Mutating a helical minibinder against the bacterial ATP synthase epsilon chain

The starting design was a 76-residue minibinder that sat with its second and third helices against the strands of the bacterial ATP synthase epsilon chain. All structures and binding effects described here were predicted, and none were measured.

Target: MAATMHLDVVSAEDSMFAGTVRELIAPGTLGDLGIMPGHSQLISNLRPGELRYKTEDGSMASLFVSGGILEVQPTVVTVLADTAVRAEDLDEQLAEQARKKAEDALQGKDPADLDYEAIQAELDAAKAQIEMIHRIGKTLRS

Starting binder: SDIDRLIAIARRAAAEGSEDAAMALIVLQELDRIVRPRGTKLRHYEPAVRRIISRLSRDLGGEFSRLFERFVRENR

On binder helix 2, Met23, Ile26 and Val27 gathered around target Ile43. Binder Glu30 rested on target Ile69, near the similarly charged target Asp82, which paired with binder Arg33. In the following loop, Arg43 and His44 held the target's Ala12 to Asp14 stretch. On helix 3, Tyr45 covered a patch around target Val10 and Leu80, while binder Arg51, Ile52 and Arg55 met target Glu71, Gln73 and Thr78. Each round modified the best design so far, called the incumbent.

1. V27S, E30Q, R43H and I52M together appeared to impair predicted binding severely. Ser27 only grazed target Ile43, where valine had packed, and His43 lost arginine's salt bridge to target Glu13. Gln30 gained a hydrogen bond to target Asn45, while Met52 traded target Thr78 for Ile69. Binder His44 and Arg51 also lost hydrogen bonds, so the losses plausibly outweighed the gains.

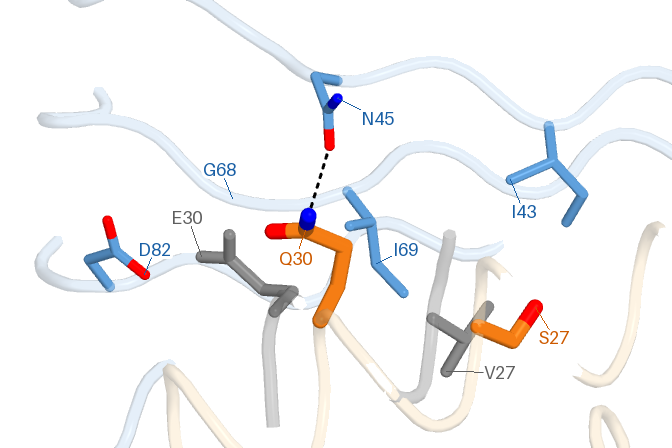
E30Q and V27S near target Ile43, Asn45 and Ile69, with old side chains gray, new ones orange and target residues blue. The close-ups each come from a single predicted structure, whose polar contacts are dashed; the discussion ignores those that don't recur across predictions.

2. Relative to the incumbent, I34Q, L42I, R51K and R55K were predicted to bind far worse. Lys55 kept the salt bridge to target Glu71 but left Gln73, and Lys51 lost the hydrogen bond to target Thr78. Gln34 settled against target Asp82, while Ile42 gave up a faint contact. Lysine lacks arginine's broad, flat tip, although these modest changes did not fully explain the drop.

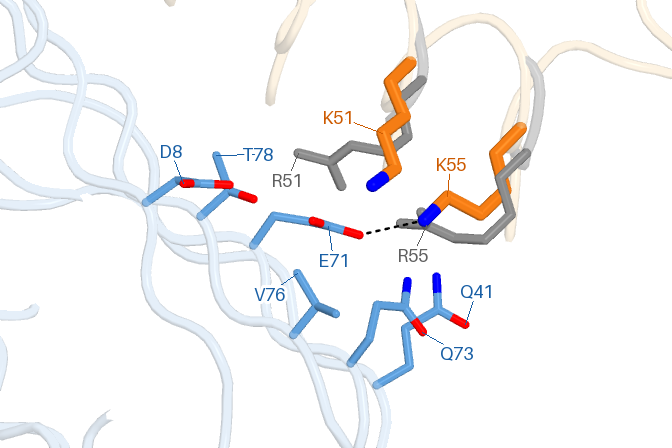
R55K and R51K beside target Glu71, Gln73 and Thr78.

3. The R43E, R51N and R55L variant, modelled with the target, was seemingly a weaker binder. The mutations removed, respectively, a salt bridge to target Glu13, a hydrogen bond to Thr78 and a salt bridge to Glu71. Stripping positive charge from a face that met acidic residues was a likely cause.

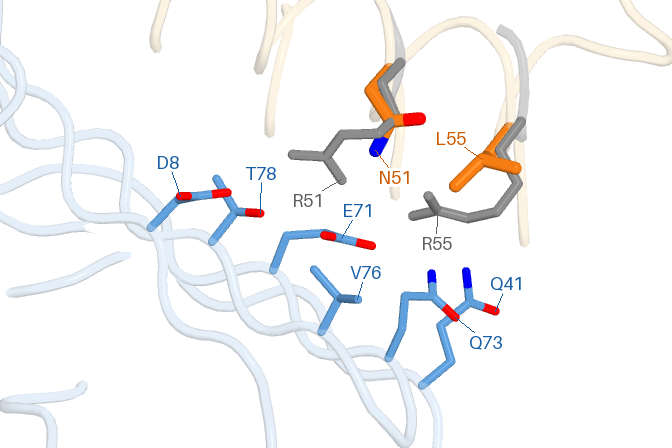
R55L and R51N facing target Glu71, Gln73 and Thr78.

4. After I3L, I34M and R51Q, computed binding was better than the incumbent's, and all three were carried forward. On helix 2, Ile34 had only brushed target Asp82, whereas the longer methionine packed against both Asp82 and Leu80. Gln51 gave up the hydrogen bond to target Thr78, and Leu3 lay outside the interface. Binder Glu30 also no longer crowded target Asp82, so better packing and less repulsion may both have contributed.

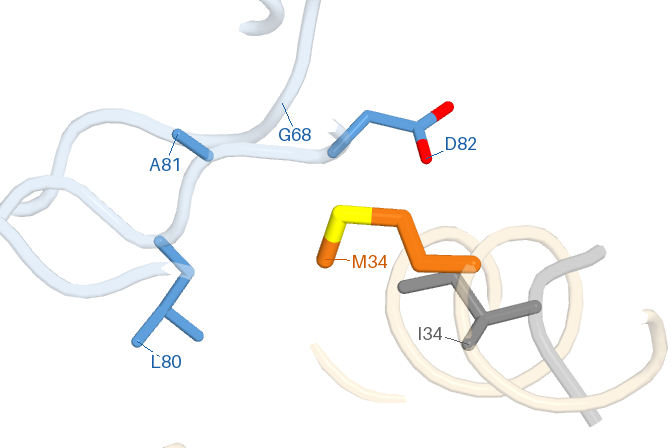
I34M beside target Leu80, Ala81 and Asp82.

5. The binder was changed by I26M, R43K and V49K. What followed was a large predicted impairment. Previously, Ile26 had rested on target Ile43, Arg43 on target Ala12, and Val49 lightly on target Leu80. The variant could not be placed reliably, so its contacts were unknown. A charge at the formerly nonpolar position 49 was one possible culprit.

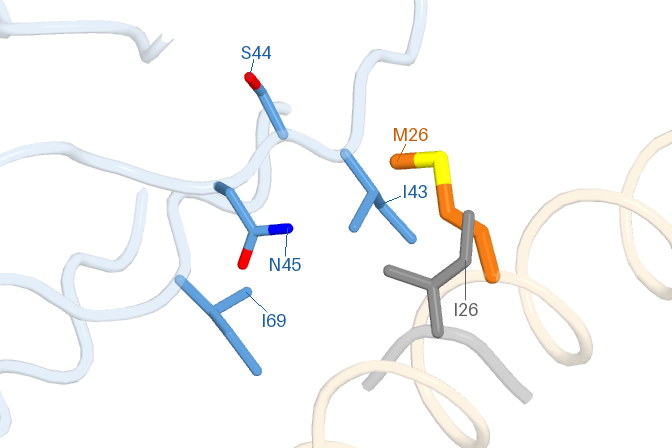
I26M with target Ile43, Asn45 and Ile69.

6. Modelling estimated that V27I, E30R and A48G greatly diminished binding. Arg30 formed a salt bridge to target Asp82, but binder Arg33 lost its own. Ile27 moved from target Ile43 to Ile69, binder Ile26 also left target Ile43, and Gly48 lost a light touch on target Val10. Glycine may additionally have loosened helix 3.

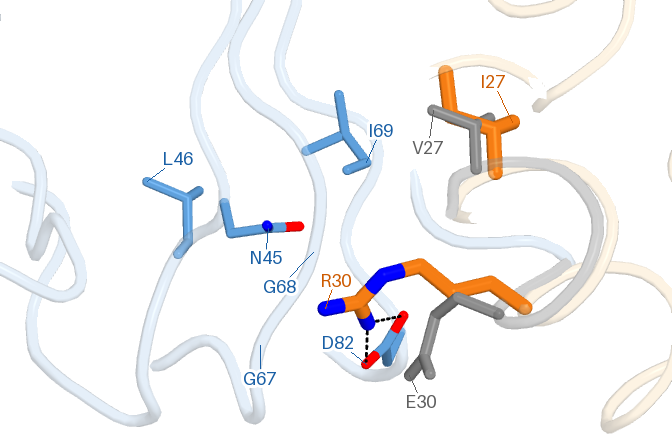
E30R and V27I near target Ile69 and Asp82, with the old binder laid onto the new pose.

7. I26V, V27I, E30D and L56Y appeared to impair binding in the model. Val26 and Ile27 still met target Ile43, and Tyr56, replacing a marginal leucine, added packing and hydrogen bonds to target Glu71 and Gln73. However, Asp30 lost contact with target Gly68 and put its negative charge near Asp82, which may have outweighed those gains.

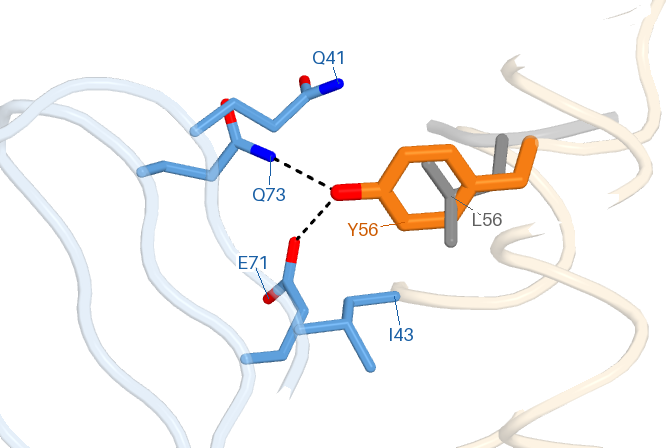
L56Y among target Gln41, Ile43, Glu71 and Gln73.

8. Compared with the incumbent, R11E, V27L and H44K were expected to bind about the same, and were not kept. Lys44 lost histidine's additional hydrogen bonds but preserved the backbone-to-backbone bond with target Ala12 and lay along Glu13 and Asp14. This suggested that the main chain mattered more there than the ring. Leu27 shifted from target Ile43 to Ile69, and Glu11 stayed clear of the target.

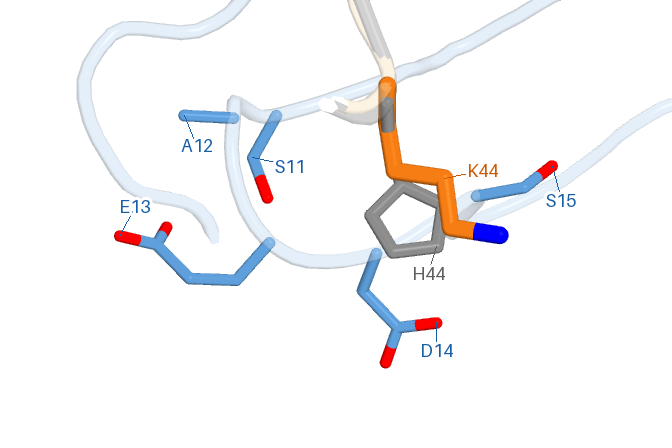
H44K along target Ala12, Glu13 and Asp14.

9. Modelled in the complex, the D20M, R33Y, A48G and R55F variant seemed a much weaker binder. Aromatic rings replaced the arginines that had paired with target Asp82 and Glu71, and Phe55 leaned on target Gln41 instead. Met20 and Gly48 shed faint contacts, while binder Met23, Ile26 and Tyr45 each lost some packing. The missing charge pairs probably contributed.

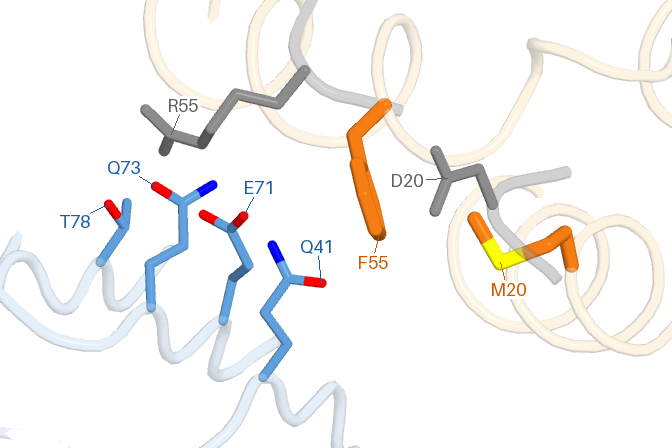
R55F and D20M near target Gln41, Glu71 and Gln73.

10. With R43M, H44V and Y45V, predicted binding was worse than the incumbent's. Met43 left target Ala12, and Val44 stayed against that loop without histidine's hydrogen bonds. Val45 still met target Val10 and Ser11, but was apparently too short to reach Leu80 and had no hydroxyl to offer the Ala81 backbone.

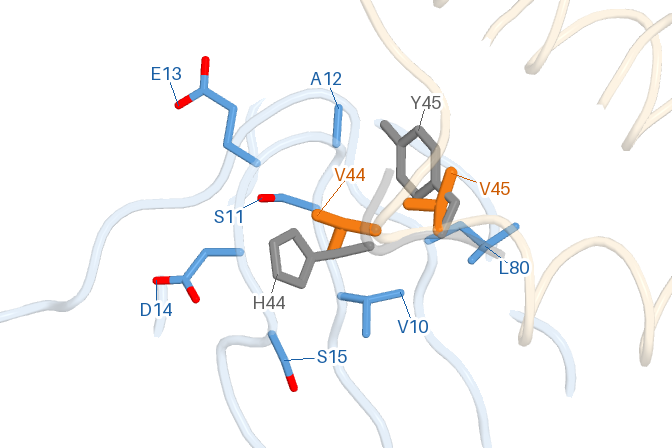
H44V and Y45V with target Val10, Ala12, Glu13 and Leu80.

11. This round introduced V27I, R33E and R43K. The computed result was a large impairment. Ile27 added contact with target Ile69, and Lys43 paired with target Glu13. But Glu33 lost the salt bridge to target Asp82, which also parted from binder Met34 and ended up near binder Glu30. Too much negative charge around that aspartate was a reasonable explanation.

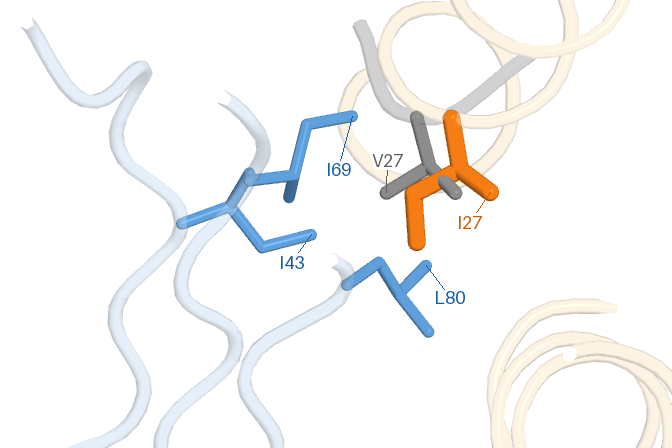
V27I beside target Ile43, Ile69 and Leu80.

12. The model estimated that E30Q, R38H and Y45L left binding about unchanged, so the incumbent stayed. Leu45 retained tyrosine's packing without its hydrogen bond to target Ala81. His38 lost arginine's salt bridges to target Glu13 and Asp82, and binder Arg33 lost its bridge too. Neutral Gln30 hydrogen-bonded to target Asp82, perhaps compensating.

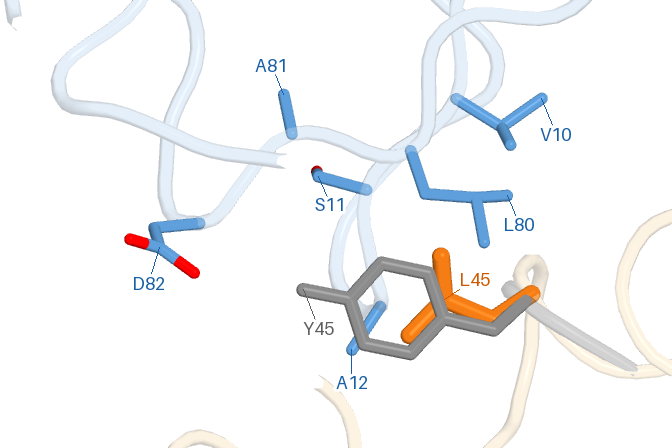
Y45L against target Val10, Ala12 and Leu80.

13. D20N, Y45A and R55Y appeared to weaken modelled binding sharply. Ala45 only skimmed the patch around target Val10 and Leu80 that tyrosine had covered. Tyr55 exchanged the salt bridge to target Glu71 for a hydrogen bond to Gln41, while Asn20 remained peripheral. Set beside round 12, this suggested that position 45 needed bulk, though its effect was not isolated.

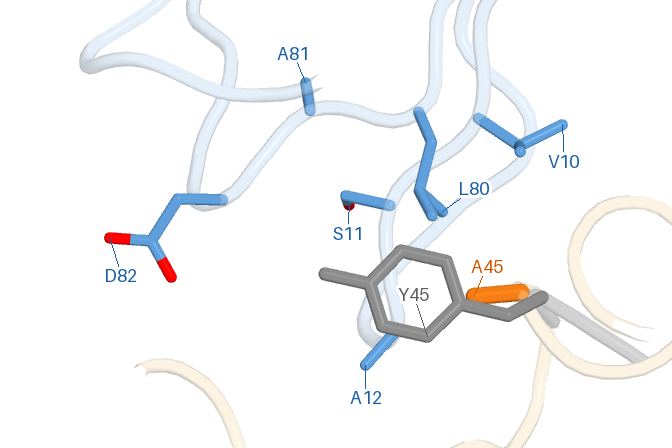
Y45A facing target Val10, Ala12 and Leu80.

14. Relative to the incumbent, M23S, E30T, R33N and R55E were predicted to bind far worse. No trustworthy arrangement of the complex emerged. The old residues had supplied packing around target Ile43 and Ile69 and salt bridges to Asp82 and Glu71, so too many supports had presumably gone at once.

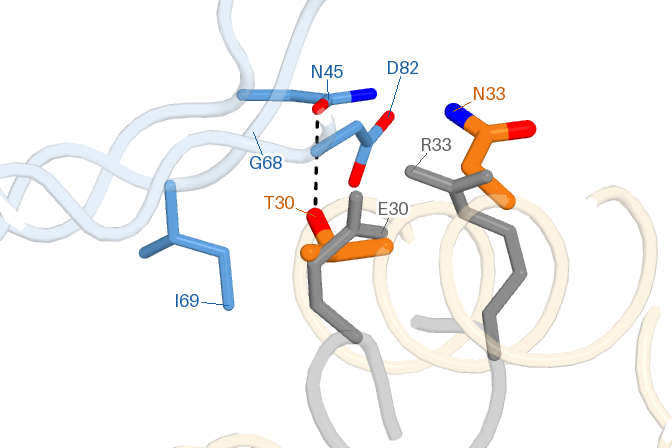
E30T and R33N with target Asn45, Ile69 and Asp82.

15. The A13R, E30W, H44K and A48L variant was seemingly a stronger binder when modelled, and became the incumbent. Trp30 kept glutamate's contacts with target Gly68 and Ile69, reached Leu80 and hydrogen-bonded to Asp82. Leu48 packed against target Asp8, Val10, Thr78 and Leu80, where alanine had made little contact. Lys44 kept the backbone bond to target Ala12, Arg13 lay outside the interface, and binder Arg33 switched from target Asp82 to Asn45. Fuller coverage of the nonpolar strand surface was the likeliest benefit.

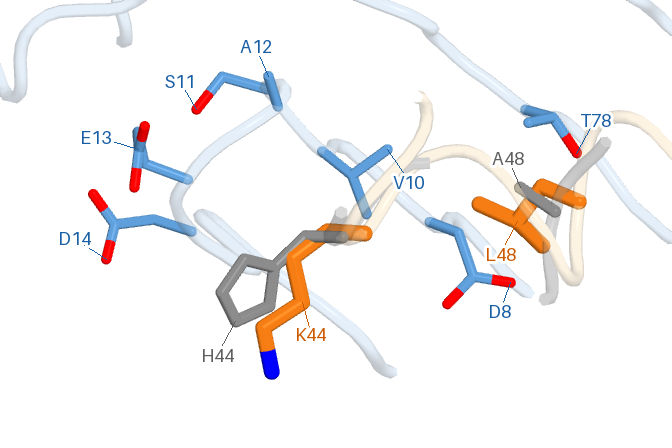
H44K and A48L near target Asp8, Val10, Ala12 and Thr78.

16. After W30Y, R38K and L42I, computed binding fell below the new incumbent's. Tyr30 met the same target residues as tryptophan and added hydrogen bonds. In the binder loop, however, Lys38 lost the salt bridge to target Asp82, Ile42 lost a slight contact, and Lys44 lost its backbone bond to target Ala12. The damage may therefore have lain in the loop.

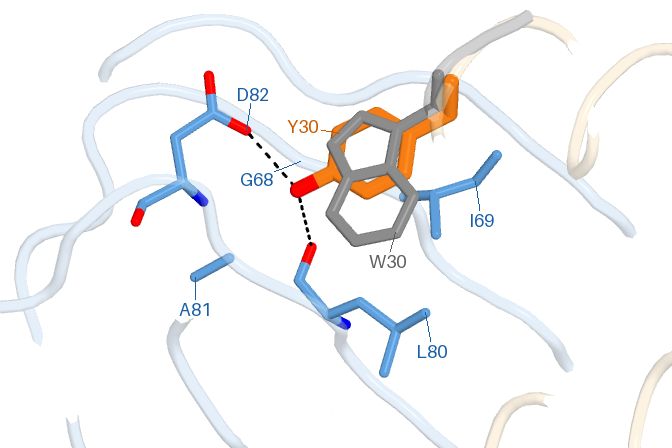
W30Y beside target Ile69, Leu80 and Asp82.

17. The binder received R38F, R43Y, L48Y and I52Y. The predicted consequence was impairment. Replacing the loop arginines removed salt bridges to target Asp82 and Glu13. Tyr48 hydrogen-bonded to target Asp8, but Tyr52 left target Thr78, and binder Tyr45, Arg55 and Leu56 each lost some packing. The larger rings may have kept helix 3 from seating closely.

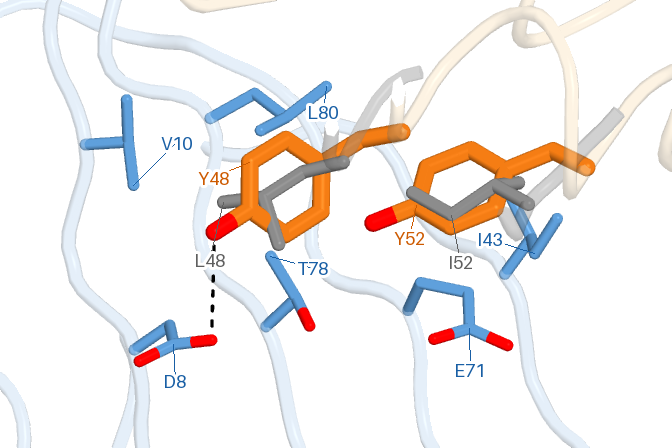
L48Y and I52Y with target Asp8, Glu71, Thr78 and Leu80.

18. Modelling indicated that M23F, I26V, I52K and R55W greatly diminished binding. Lys52 took over the salt bridge to target Glu71, while Trp55 merely grazed target Gln73. Phe23 and Val26 gained neighbours, but the binder shifted, separating its Val27 from target Ile43 and breaking the backbone bond to target Ala12. The new contacts apparently did not repay that displacement.

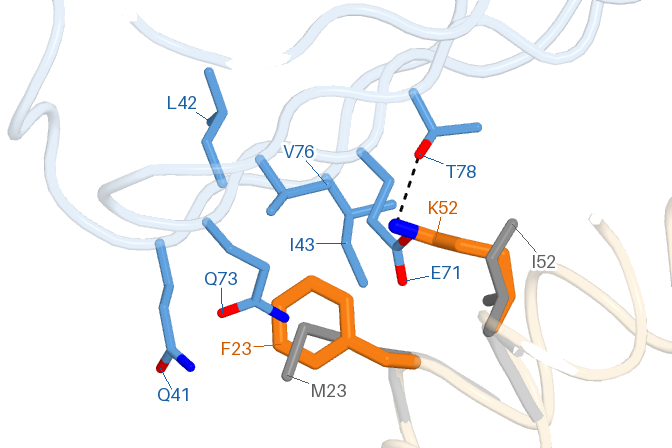
I52K and M23F near target Ile43, Glu71 and Thr78, with the old binder laid onto the new pose.

19. I26Y, R38G, K41H and R55H appeared to impair predicted binding severely. The binder moved, with Tyr26 reaching target Gly68, Ile69 and Asp82 instead of Ile43, and binder Trp30 leaving target Gly68. Gly38 and His55 lost their salt bridges, although His55 hydrogen-bonded to target Glu71. His41 stayed marginal. Tyr26 may have competed for the surface that Trp30 had occupied.

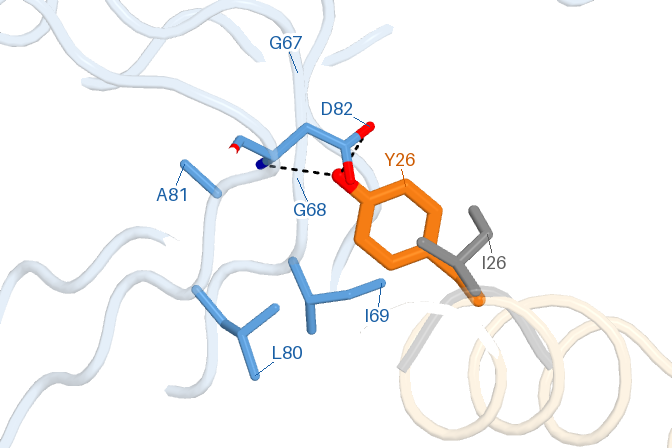
I26Y near target Gly68, Ile69 and Asp82, with the old binder laid onto the new pose.

The best design overall came from round 15 and carried I3L, A13R, E30W, I34M, H44K, A48L and R51Q. It was predicted to bind far better than the start, with a confidently modelled interface.

Final binder: SDLDRLIAIARRRAAEGSEDAAMALIVLQWLDRMVRPRGTKLRKYEPLVRQIISRLSRDLGGEFSRLFERFVRENR

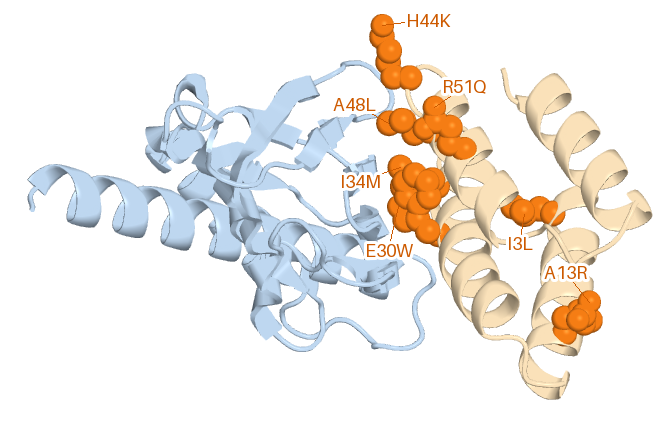
The final complex, with the target pale blue, the binder pale orange and side chains that differ from the start as orange spheres.

The predictions favored broad nonpolar coverage of target Val10, Ile43, Ile69 and Leu80. On the binder, that meant a large aromatic able to donate a hydrogen bond at 30, methionine at 34, leucine at 48, and tyrosine or possibly leucine at 45, with medium-sized nonpolar residues at 23, 26, 27 and 52. Around this core, they favored binder Arg55 against target Glu71, loop arginines at 38 and 43 near target Asp82 and Glu13, and histidine or lysine at 44 with its backbone bonded to target Ala12.

They disfavored extra acid near target Asp82, small residues at binder positions 45 and 48, replacement of Arg55, and changes that shifted the whole binder. Added hydrogen bonds often failed to offset lost packing or charge pairs. Because every round combined mutations, these preferences for individual positions remained inferences.